# Swapping side chains on a minibinder for a bacterial pterin dehydratase

The target is a putative pterin-4-alpha-carbinolamine dehydratase from bacteria. The site on it combines an exposed beta-strand edge, the face of a neighboring helix and the loops around them.

Target sequence: MSLADHKCIPCRGGVPPLPADRTQNLLQELGRGWALNAQGHLERLYTFKDFAQSLAFANKVGAVAEAEGHHPDLYVAWGKCTVEIWTHKINGLTESDFYLAAKADREFEPFRAGA

Starting minibinder, 94 residues: GKKPNKEFVLVFPDEDGEGSSVIRLPVAPDDIDAFDFDEEDEREMRENLEMHRRRGRGYSPRELRRLRRAERRYWRKMRRAWRRLERRERRRRQ

Here is the predicted structure of the unmutated complex.
């Protein structure tokens, strides 16, 4: 079962963030240009041929976030969309952050074929 | 010179109302009209961003309902904007 097939589970608080070993294993499984930024959040830059495609991708990621109840920060500009994911309640990472990242990658597949 | 982009900042509450996420959307001047954000929307965006910056322990139920209503409206307008921009790009390529 791939990461994108898992349901995001809402964090109720009081749960510790993933330990570093688990985080690194999930990051390796995720791949595809994801990294931890300076704040320790998952981050990936996606690129597109124009603004309309950047916005189309952002809309699809937004729909996934609404369906899963777990939302990223997005920066949507001409030819690019940066997706930043973490669990706000614990100011850290949970497995659901990696599931959302994988679902965003899945939404990107049609845009890669058009490149 | 070239006019600067207009940045829209949209605030979306977390599922439980304990925090919120943002979308930062710098839009080129020629594309602004595709989004159909009016003055009332922009005022609401500014108010929501101030609420996002000042929140301590999350949002009250009333605040959360307000943010949820705005969120649905903003996603609808973003989807419509995408369709308008896609049509403009298709016509340009023909």
């Amino acid at each position: 079962m791939s990461l994108a097939d898992h349901k995001c589970i809402p964090c109720r608080g009081g749960v510790p963030p993933l330990p570093a070993d688990r985080t690194q294993n999930l990051l390796q499984e995720l791949g595809r240009g994801w990294a931890l930024n300076a704040q320790g959040h998952l981050e990936r830059l996606y690129t597109f041929k124009d603004f309309a495609q950047s916005l189309a991708f952002a809309n699809k990621v937004g729909a996934v976030a609404e369906a899963e109840g777990h939302h990223p920060d997005l920066y949507v500009a001409w030819g690019k969309c940066t997706v930043e994911i973490w669990t706000h309640k614990i100011n850290g990472l949970t497995e659901s952050d990696f599931y959302l990242a994988a679902k965003a990658d899945r939404e990107f597949e049609p845009f890669r074929a058009g490149a | 010179g070239k006019k600067p982009n207009k940045e829209f900042v949209l605030v979306f509450p977390d599922e439980d109302g304990e925090g919120s996420s943002v979308i930062r959307l710098p839009v080129a001047p020629d594309d602004i009209d595709a989004f159909d954000f009016d003055e009332e929307d922009e005022r609401e965006m500014r108010e929501n961003l101030e609420m996002h910056r000042r929140r301590g322990r999350g949002y009250s139920p009333r605040e959360l309902r307000r943010l949820r209503r705005a969120e649905r409206r903003y996603w609808r307008k973003m989807r419509r904007a995408w369709r308008r921009l896609e049509r403009r790009e298709r016509r340009r390529r023909q």

The binder's second strand pairs with the target's edge strand around L74 and V76. Its third helix lies along the target helix from F51 to E66, its first helix helps cover target F51, and a loop reaches toward target G69, H88 and K89.

All structures and binding effects here are computed, with nothing measured in a lab. Each variant is compared with the baseline, the best design up to that point.

## W75F

Replacing tryptophan with phenylalanine in the binder's third helix has a strongly negative predicted effect. Binder W75 rests on target G62, where the absence of a side chain leaves room for a broad ring. Phenylalanine may cover that spot less well, though the variant has no reliable bound model to confirm it.

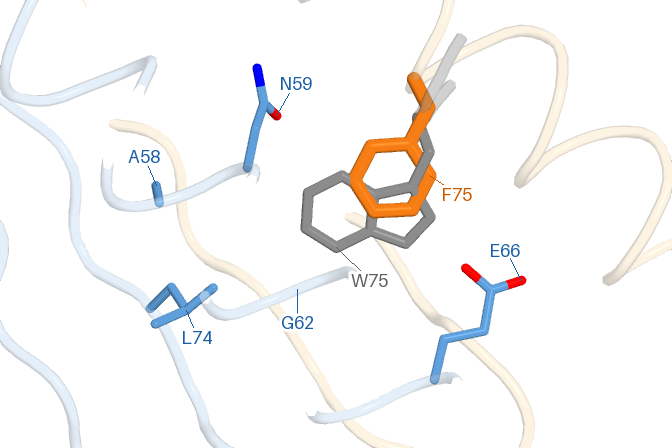
W75F with the old side chain in gray, the new one in orange, and target A58, N59, G62, E66 and L74 in blue. Dashes in these pictures mark polar contacts in a single prediction; some don't hold up in repeat predictions, and the text doesn't count them.

## E15P

For the loop swap E15P, the predicted effect is large and negative. Binder E15 lies against target G69, and with proline there the binder cannot be placed with confidence. Proline restricts the backbone and removes its amide hydrogen, either of which could disturb the loop.

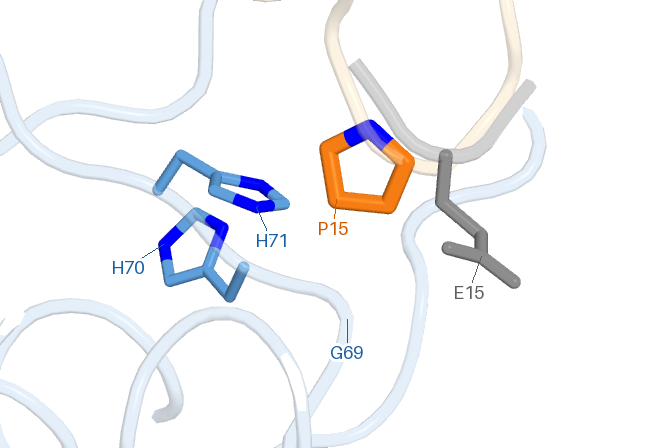
E15P laid onto the baseline pose, beside target G69, H70 and H71.

## E15G

Glycine at the same position also has a strongly negative predicted effect. Binder G15 forms a backbone-to-backbone hydrogen bond with target G69, and binder S21 and W75 gain contact with target H71 and A58, respectively. However, binder D14 loses its hydrogen bond to target H88. That loss, or the cost of ordering a floppier loop, may outweigh the gains.

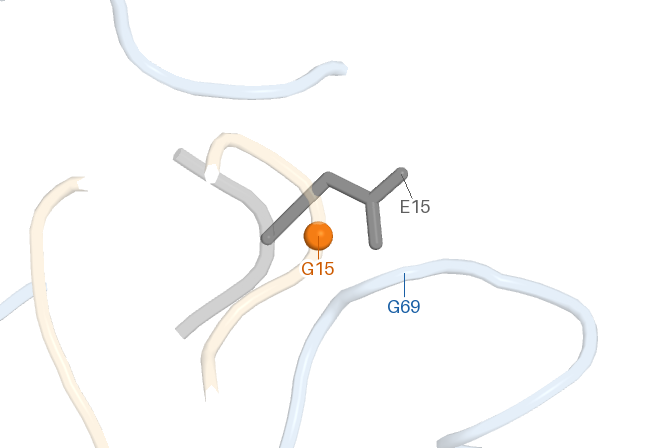
E15G next to target G69.

## R24M

The predicted effect of R24M, in the binder's second strand, is neutral. Methionine keeps the backbone hydrogen bonds to target L74 and V76 and adds packing against target Y75, while binder S21 settles against target H71. The pairing uses main-chain atoms, which probably explains the tolerance. The added contacts bring no clear benefit, and the baseline keeps arginine.

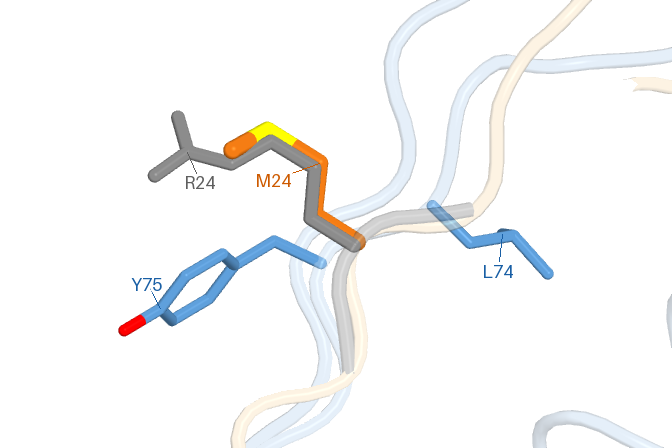
R24M alongside target L74 and Y75.

## G19Y + A81W

Together, G19Y + A81W have a sharply negative predicted effect. In the baseline, binder G19 in the loop only grazes target H88, and binder A81 in the third helix only grazes target L55. Large rings might seem a way to close those gaps, but no dependable complex emerges. Crowding or the loss of glycine's flexibility could be responsible, and the two swaps cannot be separated.

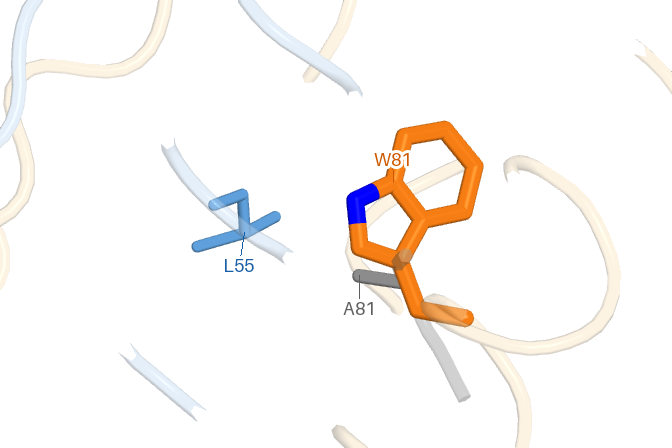
A81W near target L55.

## I23E

I23E comes out strongly negative in the prediction. Binder I23 sits in the paired strand against target L74, one hydrocarbon side chain on another. Glutamate leaves the binding mode uncertain, plausibly because a charge is costly to bury against leucine. It also favors strands less than isoleucine does.

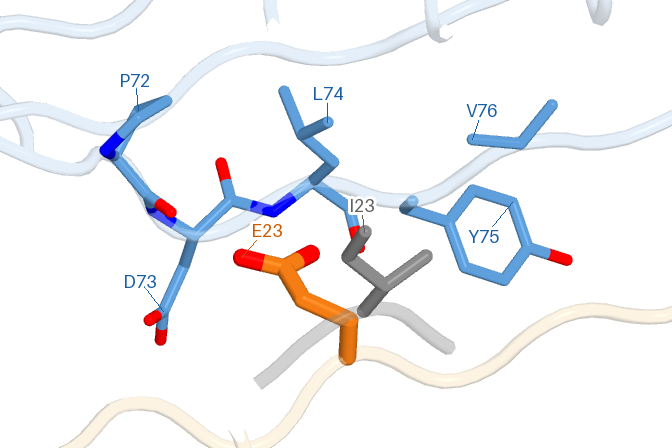
I23E overlaid on the baseline pose, with target P72 through V76.

## S21F + R24I

The predicted effect of the two strand swaps S21F + R24I is heavily negative. Binder S21 normally hydrogen bonds to the backbone of target H71, while binder R24 pairs with target L74 and V76. The variant has no trustworthy placement. Phenylalanine lacks serine's hydroxyl and needs far more room, making it a suspect, but isoleucine may contribute too.

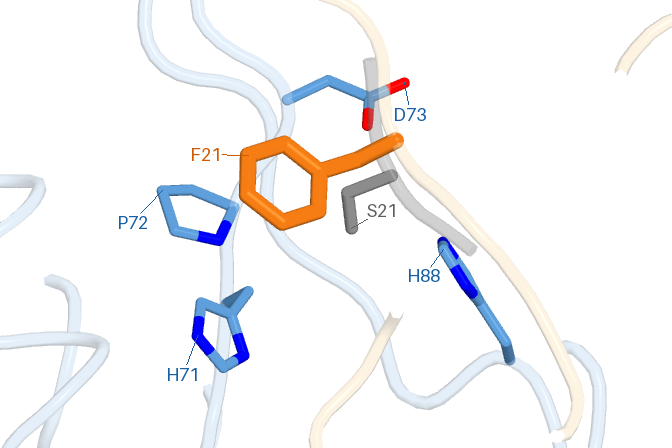
S21F among target H71, P72, D73 and H88.

## D31A + W82F

Shrinking two helix residues with D31A + W82F has a large negative predicted effect. Binder D31 touches target F51, and binder W82 spreads across target L55 and A56. Both swaps could leave this hydrophobic patch less well covered, although the bound arrangement is unresolved and neither can be blamed alone.

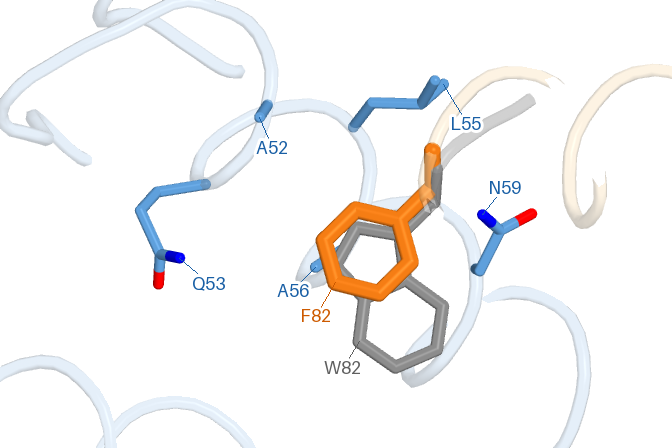
W82F facing target A52, Q53, L55, A56 and N59.

## E71F

With E71F in the third helix, the predicted effect is strongly negative. Binder E71 sits near target E66, so removing one of two like charges looks attractive. Yet the phenylalanine variant finds no convincing fit on the target. A bulky, oily ring may be a poor match for this polar spot.

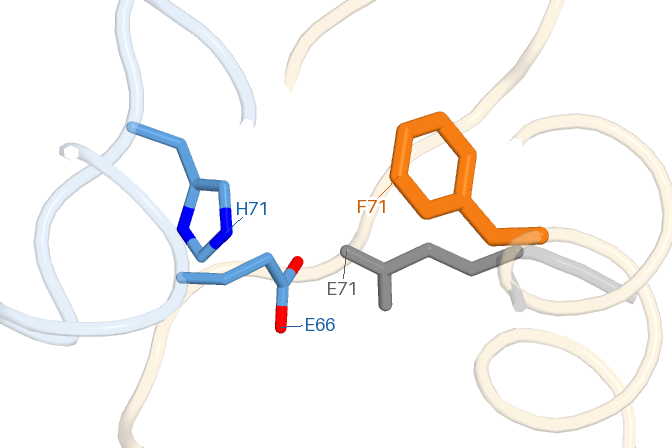
E71F superimposed on the baseline pose, near target E66 and H71.

## E71Y

Tyrosine at binder position 71 likewise has a very negative predicted effect. It removes the charge near target E66 while offering a hydroxyl, but the binder's position is again uncertain. Making the ring more polar is apparently not enough.

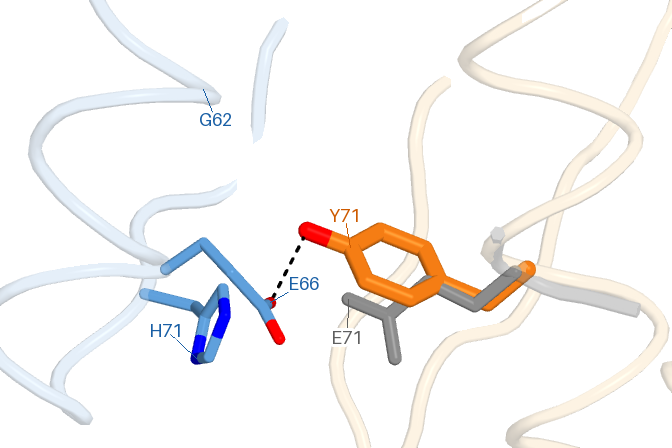
E71Y with target G62, E66 and H71.

## E15D + E71F

The pair E15D + E71F is predicted to have a steeply negative effect. Here there is a complex to inspect: binder D15 still lies against target G69, binder F71 scarcely reaches target E66, and binder R79 loses contact with target N59. The ring seems to gain little packing, but these modest changes do not explain so large a drop.

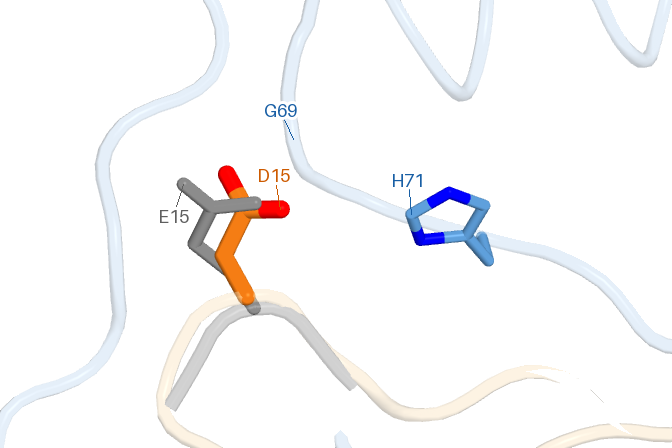
E15D beside target G69 and H71.

## S21R

S21R has a strongly negative predicted effect. The binder's small serine, hydrogen bonded to the backbone of target H71, becomes a long, charged side chain, and no reliable docking results. Along with the earlier variant containing S21F, this suggests that space is tight at this end of the strand.

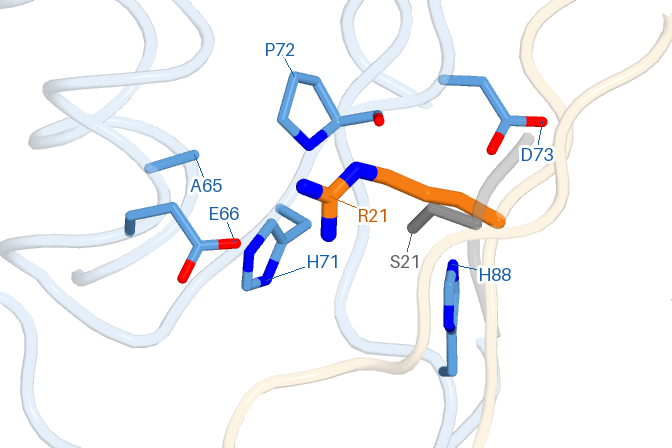
S21R laid onto the baseline pose, surrounded by target E66, H71, P72, D73 and H88.

## E86L

The predicted effect of E86L, in the third helix, is strongly positive. Binder E86 hydrogen bonds to target Q53, whereas leucine gives up that bond and only brushes target A52 and Q53.

Such light contact does not account for the gain. Leucine favors helices and may steady this one, and removing a negative charge could help near target D50, which already has binder E89 close by. An exposed hydrogen bond may also be worth little, since water can replace it. E86L is carried forward in the new baseline.

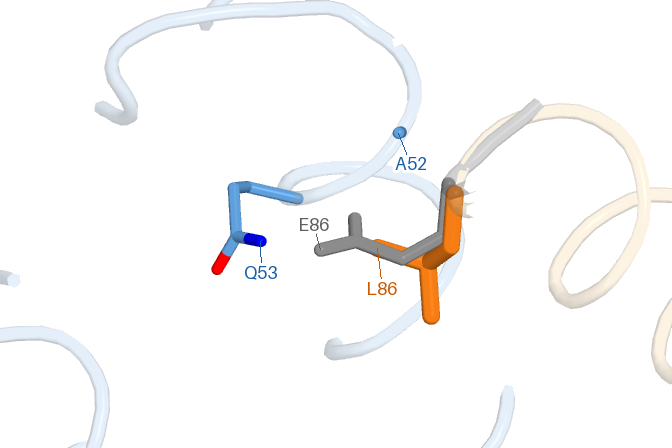
E86L opposite target A52 and Q53.

## W75F on the E86L baseline

With E86L in place, W75F still has a large negative predicted effect. Trading the binder's tryptophan over target G62 for a smaller ring again leaves the complex poorly defined. Whatever leucine contributes further along the helix does not appear to compensate.

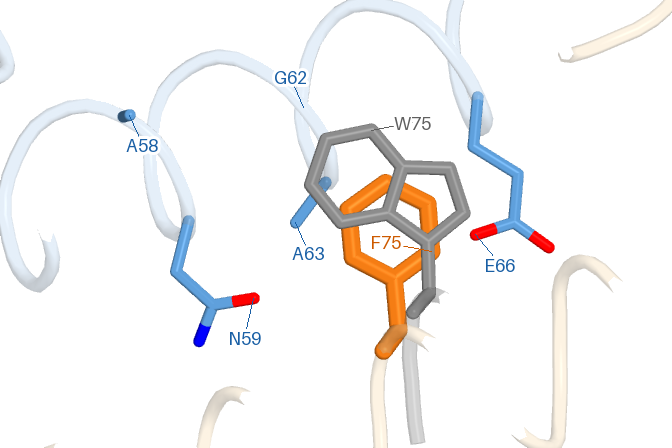
W75F near target A58, N59, G62, A63 and E66.

## E15P on the E86L baseline

Repeating E15P gives another strongly negative predicted effect. As before, binder E15 contacts target G69, while the proline version cannot be positioned reliably. Both proline and glycine have now fared badly here, hinting that the loop needs the backbone preferences of a more ordinary residue.

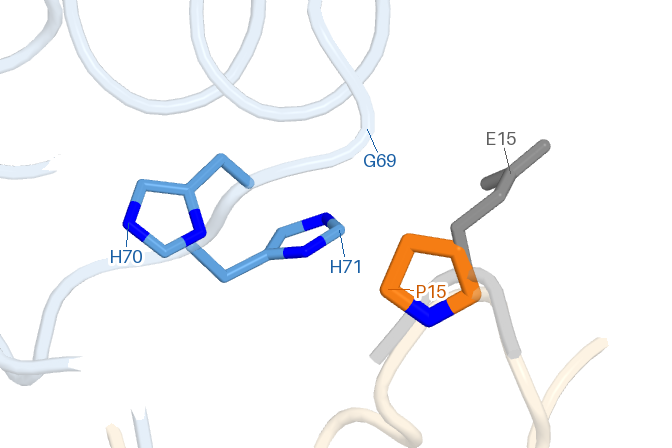
E15P by target G69, H70 and H71.

## F12Y + E71Y

For F12Y + E71Y, the predicted effect is deeply negative. Binder F12, in the first strand, has no consistent contact with the target, so an added hydroxyl would probably act through the binder's own fold. Binder Y71 replaces the acid near target E66. No credible complex forms, as with E71Y alone earlier, so this result says little about F12Y.

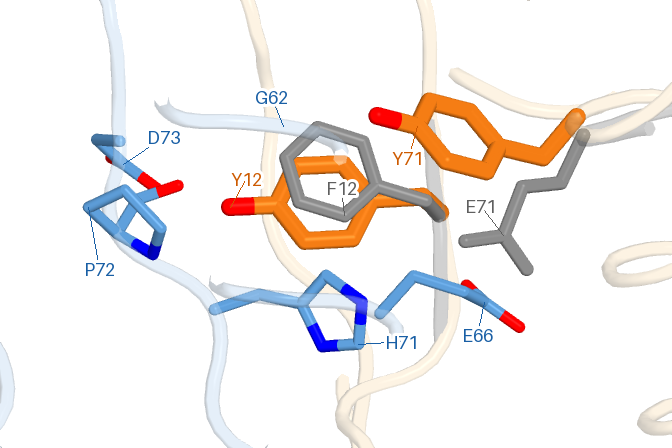
F12Y + E71Y overlaid on the baseline pose, with target G62, E66, H71, P72 and D73.

## P26D + E71S

Combining P26D + E71S has a positive predicted effect. Binder D26 retains proline's packing against target Y75 and A77, and adds a hydrogen bond to target Y75 and a backbone-to-backbone bond with target V76. Unlike proline, aspartate has an amide hydrogen, which may be what lets the strand pairing extend.

Binder S71 makes no lasting target contact, so the like-charge pairing with target E66 disappears without adding bulk. Binder W75 now packs against and hydrogen bonds to that glutamate, while binder L25 loses contact with target F51. Either swap, or both, could supply the gain, and both join E86L in the baseline.

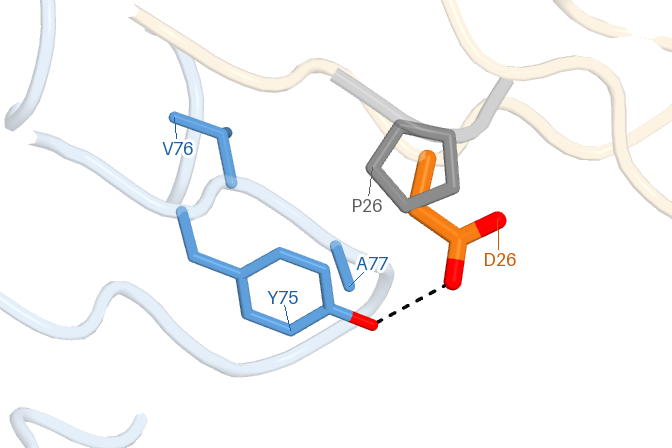
P26D alongside target Y75, V76 and A77.

## D30E + W75F

The predicted effect of D30E + W75F is roughly nil. Binder position 30, in the first helix, has no stable target contact with either acid. Binder F75 keeps the packing against target G62 and E66 but loses the hydrogen bond, and binder M78 gains contact with target L55. This pair alone cannot show whether D30E offsets a cost of the smaller ring. Neither swap is kept.

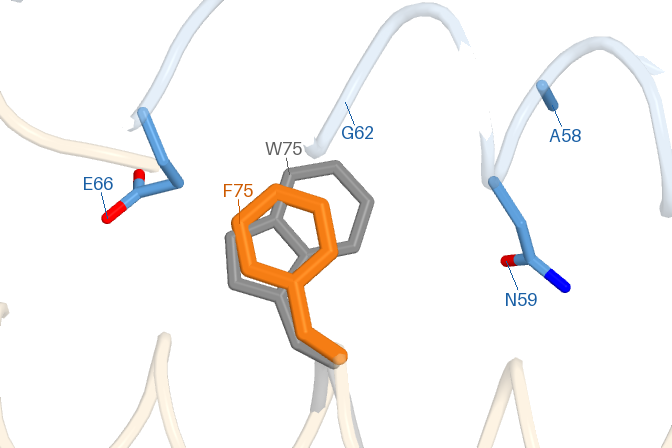
W75F from the paired variant, with target A58, N59, G62 and E66.

## W75F on the P26D + E71S + E86L baseline

On its own, W75F now has a neutral predicted effect, so the tolerance does not need D30E. Binder F75 again covers target G62 and E66 without a hydrogen bond, and binder M78 again meets target L55.

A swap that was costly twice is thus tolerated once P26D + E71S are present. Perhaps longer strand pairing or reduced repulsion makes the interface less dependent on one ring. With no gain from phenylalanine, tryptophan stays.

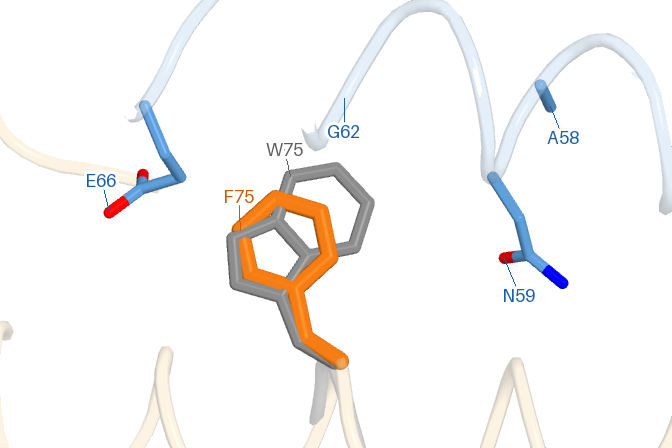
W75F alone, with target A58, N59, G62 and E66.

## The resulting design: P26D + E71S + E86L

The best design overall carries P26D + E71S + E86L. Their combined predicted effect relative to the start is strongly positive, and the interface is modelled with confidence.

Final sequence: GKKPNKEFVLVFPDEDGEGSSVIRLDVAPDDIDAFDFDEEDEREMRENLEMHRRRGRGYSPRELRRLRRASRRYWRKMRRAWRRLLRRERRRRQ

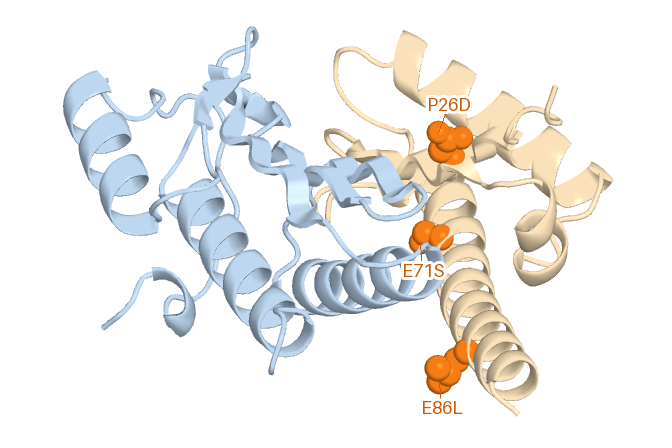
The whole final complex, with the target in pale blue, the binder in pale orange and the side chains changed by P26D + E71S + E86L as orange spheres.

## What this target wants from a binder

The predictions favor a strand that pairs with target L74 and V76 through binder positions 22, 24 and 26. Along it, they favor small, polar S21 and hydrophobic I23, while position 24 accepts arginine or methionine. Aspartate at 26 extends the pairing, though its benefit is seen only together with serine at 71.

Over the target helix, the favored design supplies mostly hydrophobic cover. Binder V27, D31, F35 and L85 surround target F51, binder W82 covers target L55 and A56, and an aromatic ring at binder position 75 lies over target G62. Tryptophan is the safer ring, since phenylalanine matches it only with P26D + E71S present. The predictions also prefer leucine to glutamate at binder position 86, and favor leaving the acidic loop intact, with binder D14, E15 and D16 meeting target H88, G69 and K89, respectively.

In the binder, the predictions argue against proline or glycine at 15, bulk at 21, a negative charge at 23 and aromatic rings at 71. Enlarging 19 and 81 together, or trimming 31 and 82 together, is also disfavored.